Researcher: The target is a stress-response A/B barrel domain-containing protein from Pseudomonadota.

Target sequence: MMQHVVMFRRLPHVVADPAREAALVERMRGLDREIDFIRAWRVSANELDRPICWDYLLEATFDDAAAVARYLPHPAHQALIAELKTYFEWVACDYTR

Starting antibody Fv, with heavy (H:) and light (L:) chains each numbered sequentially: VH: EVQLQESGAELMKPGASVKISCKATGYIKEYGGIEWIKQRPGHSLEWIGEIYLRSGVAYYNEKVKGKVTFTADASSNTAYMQLSSLTSEDSAVYYCARWEGGKKYWGQGTTLTVSS VL: DIELTQSPATLSVTPGDSVSLSCRASQSIGMALHWYQQKSHESPRLLIKYATESISGIPSRFSGSGSGTDFTLSINSVETEDFGVYFCQQSLERPRTFGGGTKLDIK

Modelled complex:
């Protein structure tokens, strides 16, 4: 199975808005309700205040690389990204397990 | 099976307030929201807004600003919609809806009748 | 707000006919378009999500096509249980909006 792991970090110039962020994270946590070929989906907040730590971790499982390729352009994912990119940057790692 | 159960029909006087509930049951994932949709007789569907159950954050259609308030009880997977200062224009069927497992589930609808 | 215009307003057909229902968006919505069926005195039922994606439990005679501003719901070989009103809905942005509906009647 293909693992899709993403770390998110707040952009440095964005004005803090805890309610907006909570709604975005909850929307991110629920994306697999709309995209039914996602096998596992979990978003976790960083708990330790260390300079090397990012703010959120997404852990997702897909059947294979083709499923990830289908997910990336999916309109539900793209709508979420369009909002997320205003407030976050991210890095990803995809690997087989 | 996933099911959305709304509160029963309401007959109200103008100027009153009413609170409609929507309870999700069955295999329900913890995160996500409930949408509210209005349908007046002979009219199309009108999206009122949505609330995310865990955060309590709500989004409203600008057309219902000041009319509608959403609340949620995450522990019971229940959303609430309160309508205030009721007029005859608020007479409609009110649906709740939710994405789950790649499908969209709808409540059975709550009929609200506002008459003097 | 994104307006959705459905045509025709009413479509009268004989069971066994194949039909196409149109939904046009006032601006591009990509593929963020959903189709619902509503029968008299019932809640809407999701038929097609994201313009073309099938829904488990919906008959295969229902299919969706299109992107951007022009979308089509196709029903191959209409059955008597298919009569009712069909709505399109966009989910690209808030507020979500619905089309005015197409009533599918028996001829």
């Amino acid at each position: 199975m293909m693992q899709h792991v993403v770390m998110f970090r707040r952009l440095p110039h964005v004005v803090a808005d805890p309610a907006r962020e909570a709604a975005l994270v909850e929307r991110m946590r629920g994306l697999d309700r709309e995209i039914d070929f996602i096998r596992a989906w979990r978003v976790s907040a960083n708990e330790l205040d260390r300079p090397i730590c990012w703010d959120y971790l997404l852990e997702a499982t897909f059947d294979d690389a083709a499923a990830v390729a289908r997910y990336l352009p999916h309109p539900a994912h793209q709508a979420l990204i369009a909002e997320l990119k205003t407030y976050f940057e991210w890095v990803a790692c995809d690997y087989t397990r | 099976e996933v099911q959305l159960q709304e509160s029963g029909a309401e007959l109200m006087k103008p100027g009153a307030s009413v609170k409609i509930s929507c309870k999700a049951t069955g295999y329900i994932k913890e995160y996500g929201g409930i949408e509210w949709i209005k349908q007046r007789p002979g009219h199309s569907l009108e999206w009122i807004g949505e609330i995310y159950l865990r955060s309590g954050v709500a989004y409203y259609n600008e057309k219902v600003k000041g009319k509608v308030t959403f609340t949620a009880d995450a522990s019971s997977n229940t959303a609430y919609m309160q309508l205030s200062s009721l007029t005859s224009e608020d007479s409609a069927v009110y649906y709740c809806a939710r994405w789950e497992g790649g499908k969209k589930y709808w409540g059975q609808g709550t009929t609200l009748t506002v008459s003097s | 707000d994104i307006e959705l215009t459905q045509s025709p307003a009413t479509l009268s057909v004989t069971p066994g006919d194949s039909v196409s229902l149109s939904c046009r968006a006032s601006q591009s919505i990509g593929m963020a378009l959903h189709w619902y069926q509503q029968k008299s005195h019932e809640s809407p039922r999701l038929l097609i999500k994201y313009a073309t994606e099938s829904i488990s439990g919906i008959p295969s005679r229902f299919s969706g096509s299109g992107s951007g501003t022009d979308f089509t719901l196709s029903i191959n070989s209409v059955e008597t249980e298919d009569f009712g009103v069909y709505f399109c809905q966009q989910s690209l942005e808030r507020p979500r909006t619905f089309g005015g509906g197409t009533k599918l009647d028996i001829k």

Modeller: Every structure and every effect on binding here is a computed prediction, not a measurement.

Researcher: What is the expected effect of H:Lys29Arg + H:Ser55Lys?

Modeller: It is expected to diminish binding sharply. In the starting design, H:Lys29 forms a salt bridge with the target's Asp32, and H:Ser55 hydrogen-bonds to its Glu26. The mutant has no reliable placement, and either swap could be responsible.

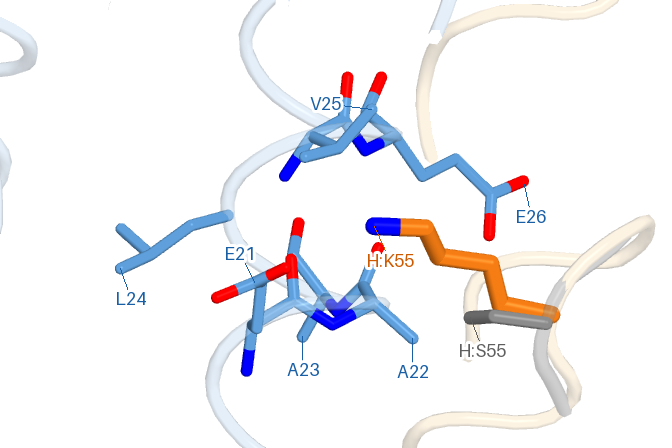
H:Ser55Lys overlaid on the earlier pose near Ala22 and Glu26, with the old side chain gray, the new one orange and target residues blue. Throughout, dashed lines are the polar contacts of just the one model drawn; only those that persist from model to model count as bonds in the text.

Researcher: Should L:Lys49Arg + L:Arg94Ser be avoided?

Modeller: Yes, predicted binding drops steeply. L:Lys49 pairs with Asp36 and bonds to the Glu34 backbone, while L:Arg94 sits near the like-charged Arg27. Keeping one charge and removing a repulsion sounds harmless, so these contacts don't explain why no clear pose emerges.

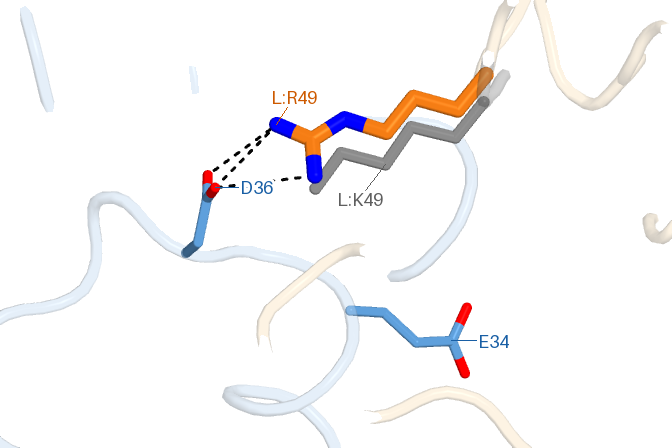
L:Lys49Arg with target Glu34 and Asp36.

Researcher: Does L:Lys49His + L:Glu53Ile reduce affinity?

Modeller: Yes, predicted affinity falls greatly, and the docking becomes uncertain. Mostly uncharged histidine probably replaces lysine poorly beside Asp36, and isoleucine cannot make L:Glu53's hydrogen bond to His74.

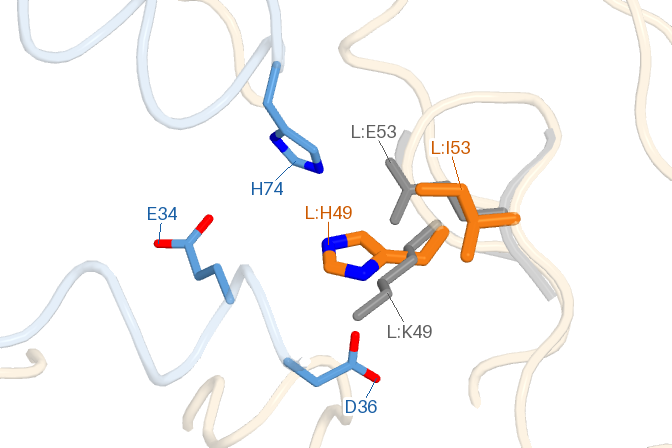
L:Lys49His + L:Glu53Ile overlaid on the earlier pose, with target Glu34, Asp36 and His74.

Researcher: Would you expect H:Tyr52Phe + H:Trp99Tyr to destabilise the complex?

Modeller: Yes, severely, with no dependable pose predicted. H:Tyr52 rests against Glu26 and Arg27, and H:Trp99 against Arg33 and Glu34. Both positions stay aromatic, but the lost hydroxyl or the smaller ring may matter.

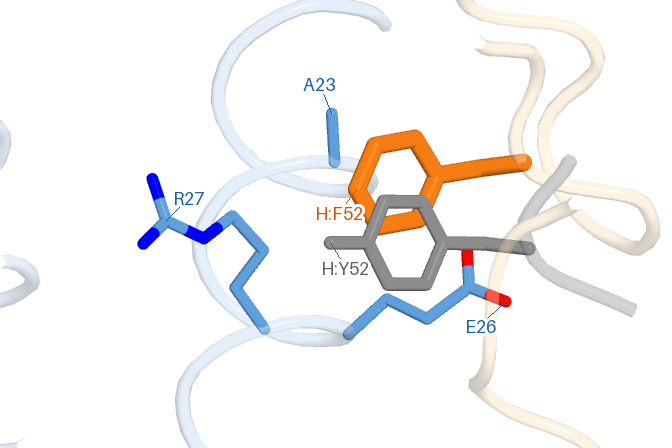
H:Tyr52Phe with target Ala23, Glu26 and Arg27.

Researcher: What should H:Arg98Ile + L:Ala32Val do to binding?

Modeller: It is expected to enhance binding, making this the best design so far. Isoleucine removes a positive charge beside Arg33, which it only grazes. Valine reaches Pro75 and Ala79, where alanine had no steady contact, and H:Gly101 gains a backbone hydrogen bond with Arg33. Less repulsion and more nonpolar packing could both contribute.

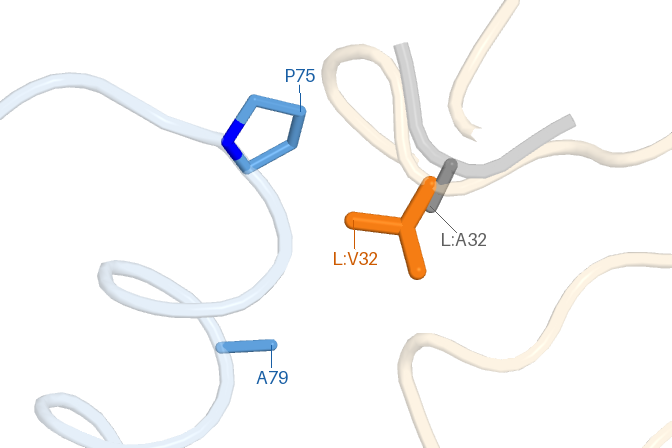
L:Ala32Val with target Pro75 and Ala79.

Researcher: Should H:Tyr31Asp + H:Glu100Gln be avoided?

Modeller: Yes, modelled binding drops heavily, leaving no settled pose. The swaps remove a ring lying against Glu26 and Arg29, and the charge behind H:Glu100's salt bridge to Arg33. Either loss could be costly.

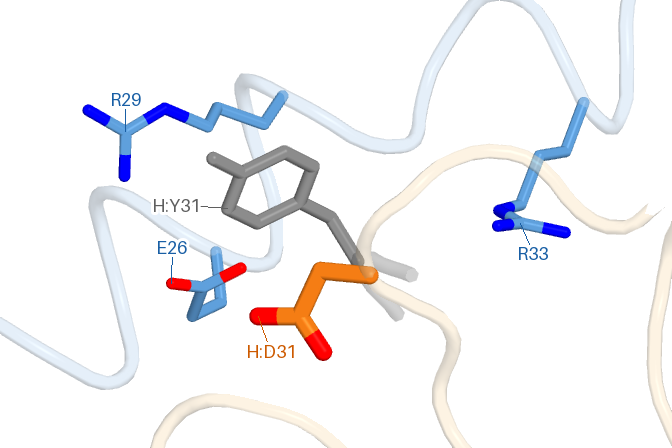
H:Tyr31Asp with target Glu26, Arg29 and Arg33.

Researcher: Does H:Tyr52Phe + H:Tyr59Asn reduce affinity?

Modeller: No, predicted affinity increases, and both swaps are carried forward. H:Phe52 keeps contact with Glu26 but not Arg27, and H:Asn59 only brushes Ala23, where tyrosine packed. H:Val57 gains contact with Ala22 and Glu26, while H:Leu53 and H:Arg54 lose backbone bonds to Glu26. The loop may simply sit better. Since phenylalanine is tolerated here, H:Trp99Tyr becomes the likelier cause of the earlier loss.

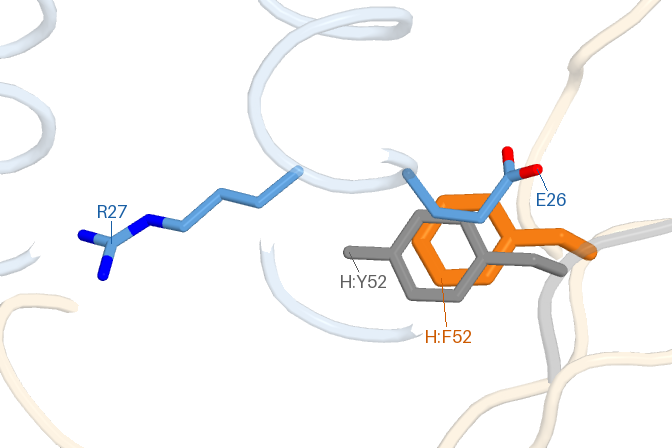
H:Tyr52Phe with target Glu26 and Arg27, the old binder overlaid on the new pose.

Researcher: Would H:Val57Ile + L:Tyr50Asp destabilise the complex?

Modeller: Yes, it is predicted to be far less stable, with no convincing placement. L:Tyr50 hydrogen-bonds to Glu34 and covers His74, Pro75 and Ala76. Aspartate removes that ring and puts an acid near Glu34, though isoleucine might also crowd H:Val57's spot against Ala22, Ala23 and Glu26.

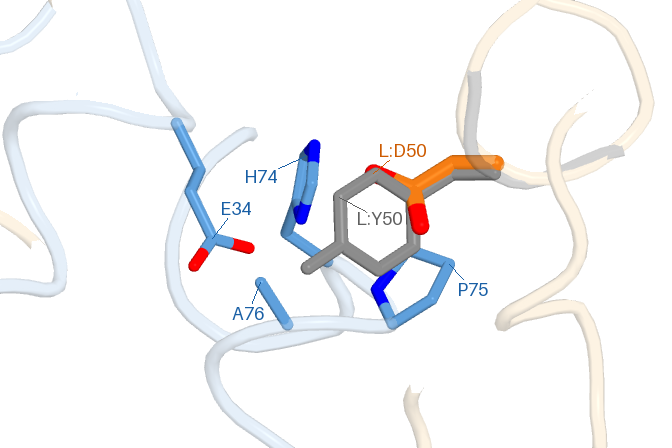
L:Tyr50Asp overlaid on the earlier pose, with target Glu34, His74, Pro75 and Ala76.

Researcher: What is the expected effect of L:Leu92Pro?

Modeller: Essentially none is expected, so leucine stays. Leucine packs against Ala79, whereas proline only skims it and Arg27. L:Arg96 also loses its unfavourable closeness to Arg27, perhaps offsetting the lost packing.

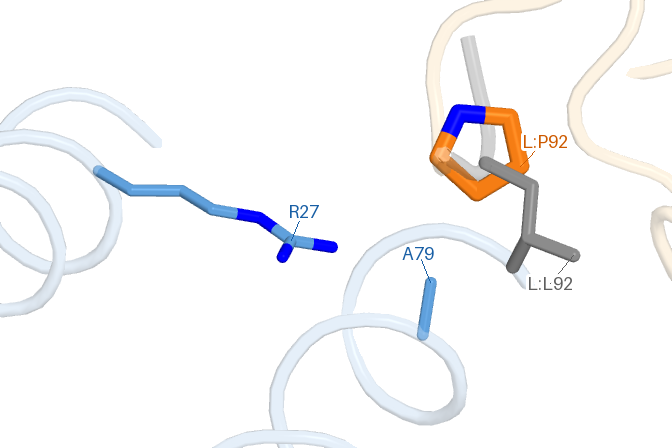
L:Leu92Pro with target Arg27 and Ala79.

Researcher: Should H:Val57Asn + H:Asn59Thr be avoided?

Modeller: Yes, predicted binding drops. Valine's packing gives way to asparagine's faint contact with Ala22 and Glu26, and threonine just grazes Arg27 instead of Ala23. Lost nonpolar packing may be the cost, despite a salt bridge gained between L:Lys49 and Asp36.

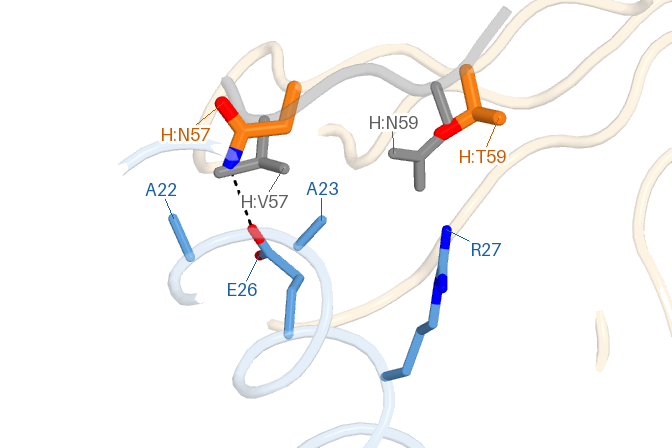
H:Val57Asn + H:Asn59Thr with target Ala22, Ala23, Glu26 and Arg27.

Researcher: Does H:Gly32Leu reduce affinity?

Modeller: No, computed affinity rises, giving a new best design so far. Glycine scarcely meets Arg33 and leucine has no steady target contact, so the effect is probably indirect, perhaps through loop shape. Backbone bonds form from H:Tyr31 and H:Gly101 to Arg33 and from L:Ser91 to Arg27. H:Lys29 loses its own backbone bond to Arg33 and its packing against Asp32.

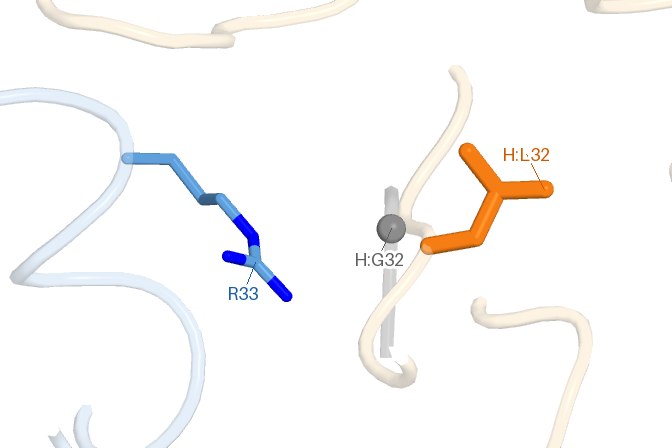
H:Gly32Leu with target Arg33.

Researcher: Would you expect H:Ser55Thr to destabilise the complex?

Modeller: Yes, it is predicted to be less stable. Threonine keeps the hydrogen bond to Glu26 and adds packing there, but the backbone bonds from H:Gly101 to Arg33 and L:Ser91 to Arg27 disappear. The extra methyl may nudge the whole binder.

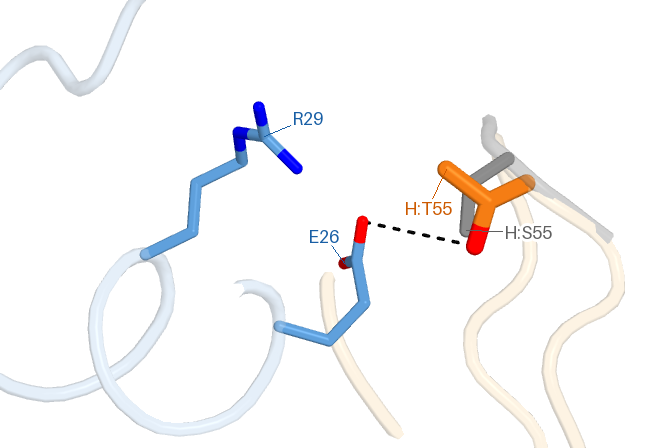
H:Ser55Thr with target Glu26 and Arg29.

Researcher: What should L:Gly30Ser + L:Arg96Lys do to binding?

Modeller: It is expected to make little difference, and neither swap is kept. Light-chain position 30 has no steady target contact either way. Lysine avoids L:Arg96's closeness to Arg27, without evident benefit.

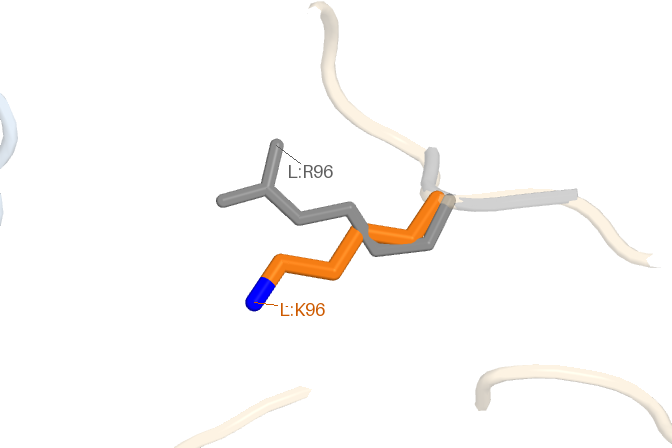
L:Arg96Lys, with no target residue near enough to be drawn.

Researcher: Should H:Ser55Arg be avoided?

Modeller: Yes, predicted binding collapses, and no trustworthy pose remains. Arginine could in principle pair with Glu26, but serine's niche against that helix is probably too tight. That also fits the results with threonine and lysine.

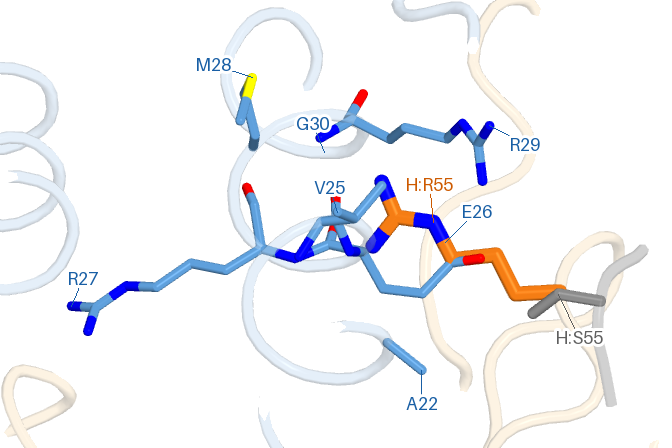
H:Ser55Arg overlaid on the earlier pose, near target Ala22, Glu26 and Arg29.

Researcher: Does H:Phe52Thr reduce affinity?

Modeller: Yes, modelled affinity falls sharply, and the placement is unresolved. Small, polar threonine presumably cannot replace the broad surface that phenylalanine, like tyrosine before it, lays against Glu26.

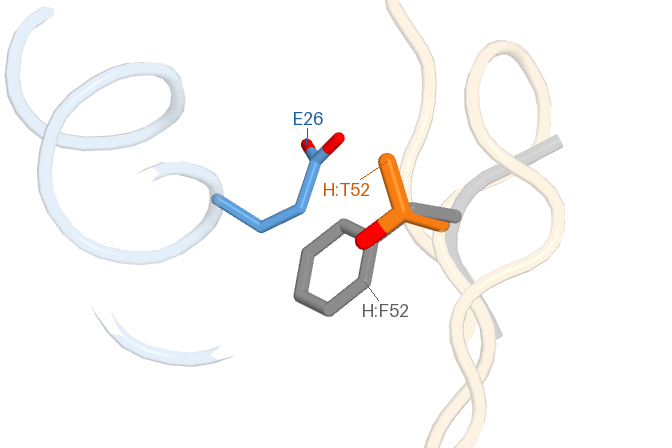
H:Phe52Thr overlaid on the earlier pose, with target Glu26.

Researcher: Would H:Tyr31Glu destabilise the complex?

Modeller: Yes, stability is predicted to fall. Tyrosine spans Arg29, Gly30 and Arg33. Glutamate keeps the backbone bond to Arg33 but packs only against Arg29, and H:Lys29's regained contacts do not make up the difference. Even beside two arginines, a ring seems more useful here than an acid.

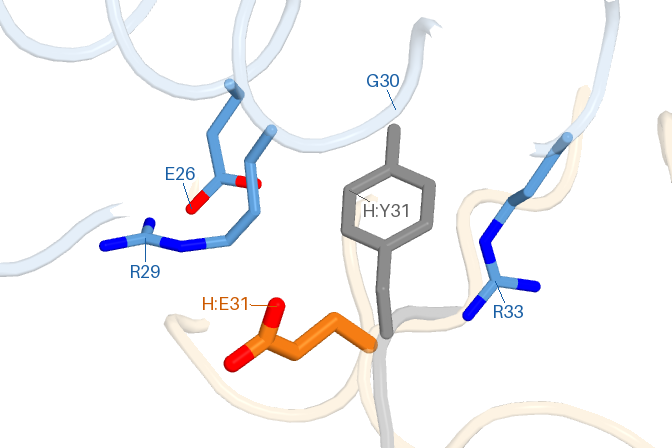
H:Tyr31Glu with target Glu26, Arg29, Gly30 and Arg33.

Researcher: What is the expected effect of H:Ser55Pro + L:Val32Pro?

Modeller: It is expected to diminish binding greatly, with no firm pose. Proline removes the hydroxyl that bonds to Glu26, and L:Val32 by now only lightly touches Pro75 and Ala79. Either proline could also distort its loop.

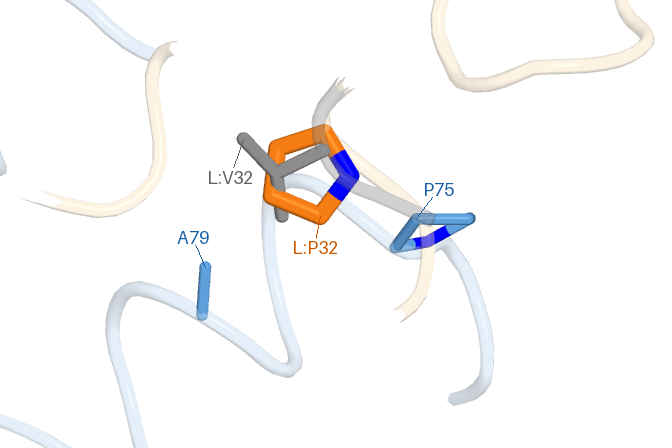
L:Val32Pro overlaid on the earlier pose, with target Pro75 and Ala79.

Researcher: Which design comes out best overall?

Modeller: The one carrying H:Gly32Leu + H:Tyr52Phe + H:Tyr59Asn + H:Arg98Ile + L:Ala32Val. It is predicted to bind far better than the start, with a confidently modelled interface.

Final sequence: VH: EVQLQESGAELMKPGASVKISCKATGYIKEYLGIEWIKQRPGHSLEWIGEIFLRSGVANYNEKVKGKVTFTADASSNTAYMQLSSLTSEDSAVYYCAIWEGGKKYWGQGTTLTVSS VL: DIELTQSPATLSVTPGDSVSLSCRASQSIGMVLHWYQQKSHESPRLLIKYATESISGIPSRFSGSGSGTDFTLSINSVETEDFGVYFCQQSLERPRTFGGGTKLDIK

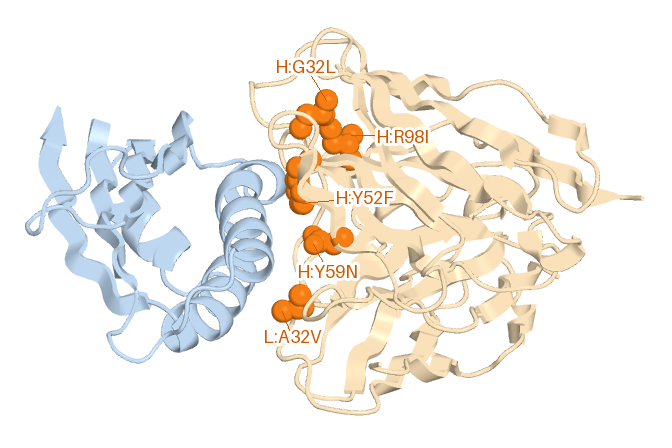
The whole final complex, with the target pale blue, the binder pale orange and side chains that differ from the start as orange spheres.

Researcher: What does this target want from a binder?

Modeller: The predictions favour surrounding the target's Arg33 with an acid at H:Glu100, rings at H:Tyr31 and H:Trp99, and backbone bonds from H:Gly101 and H:Gly102. Glu26 suits an aromatic H:Phe52, a small hydrogen-bonding H:Ser55 and a nonpolar H:Val57, while H:Lys29 pairs with Asp32.

On the light chain, they favour keeping L:Lys49 and L:Tyr50 at Glu34 and L:Glu53 at His74, with L:Tyr50 also covering Pro75 and Ala76. Nonpolar H:Ile98 and L:Val32 help as a pair, as do H:Phe52 and H:Asn59, and H:Leu32 seems to help indirectly.

The clearest things to avoid are enlarging H:Ser55 and replacing the rings of H:Tyr31 or H:Phe52 with smaller polar groups. The cases for keeping H:Lys29, H:Val57, H:Trp99, H:Glu100, L:Lys49, L:Tyr50 and L:Glu53 are less certain, since each changes only alongside another swap.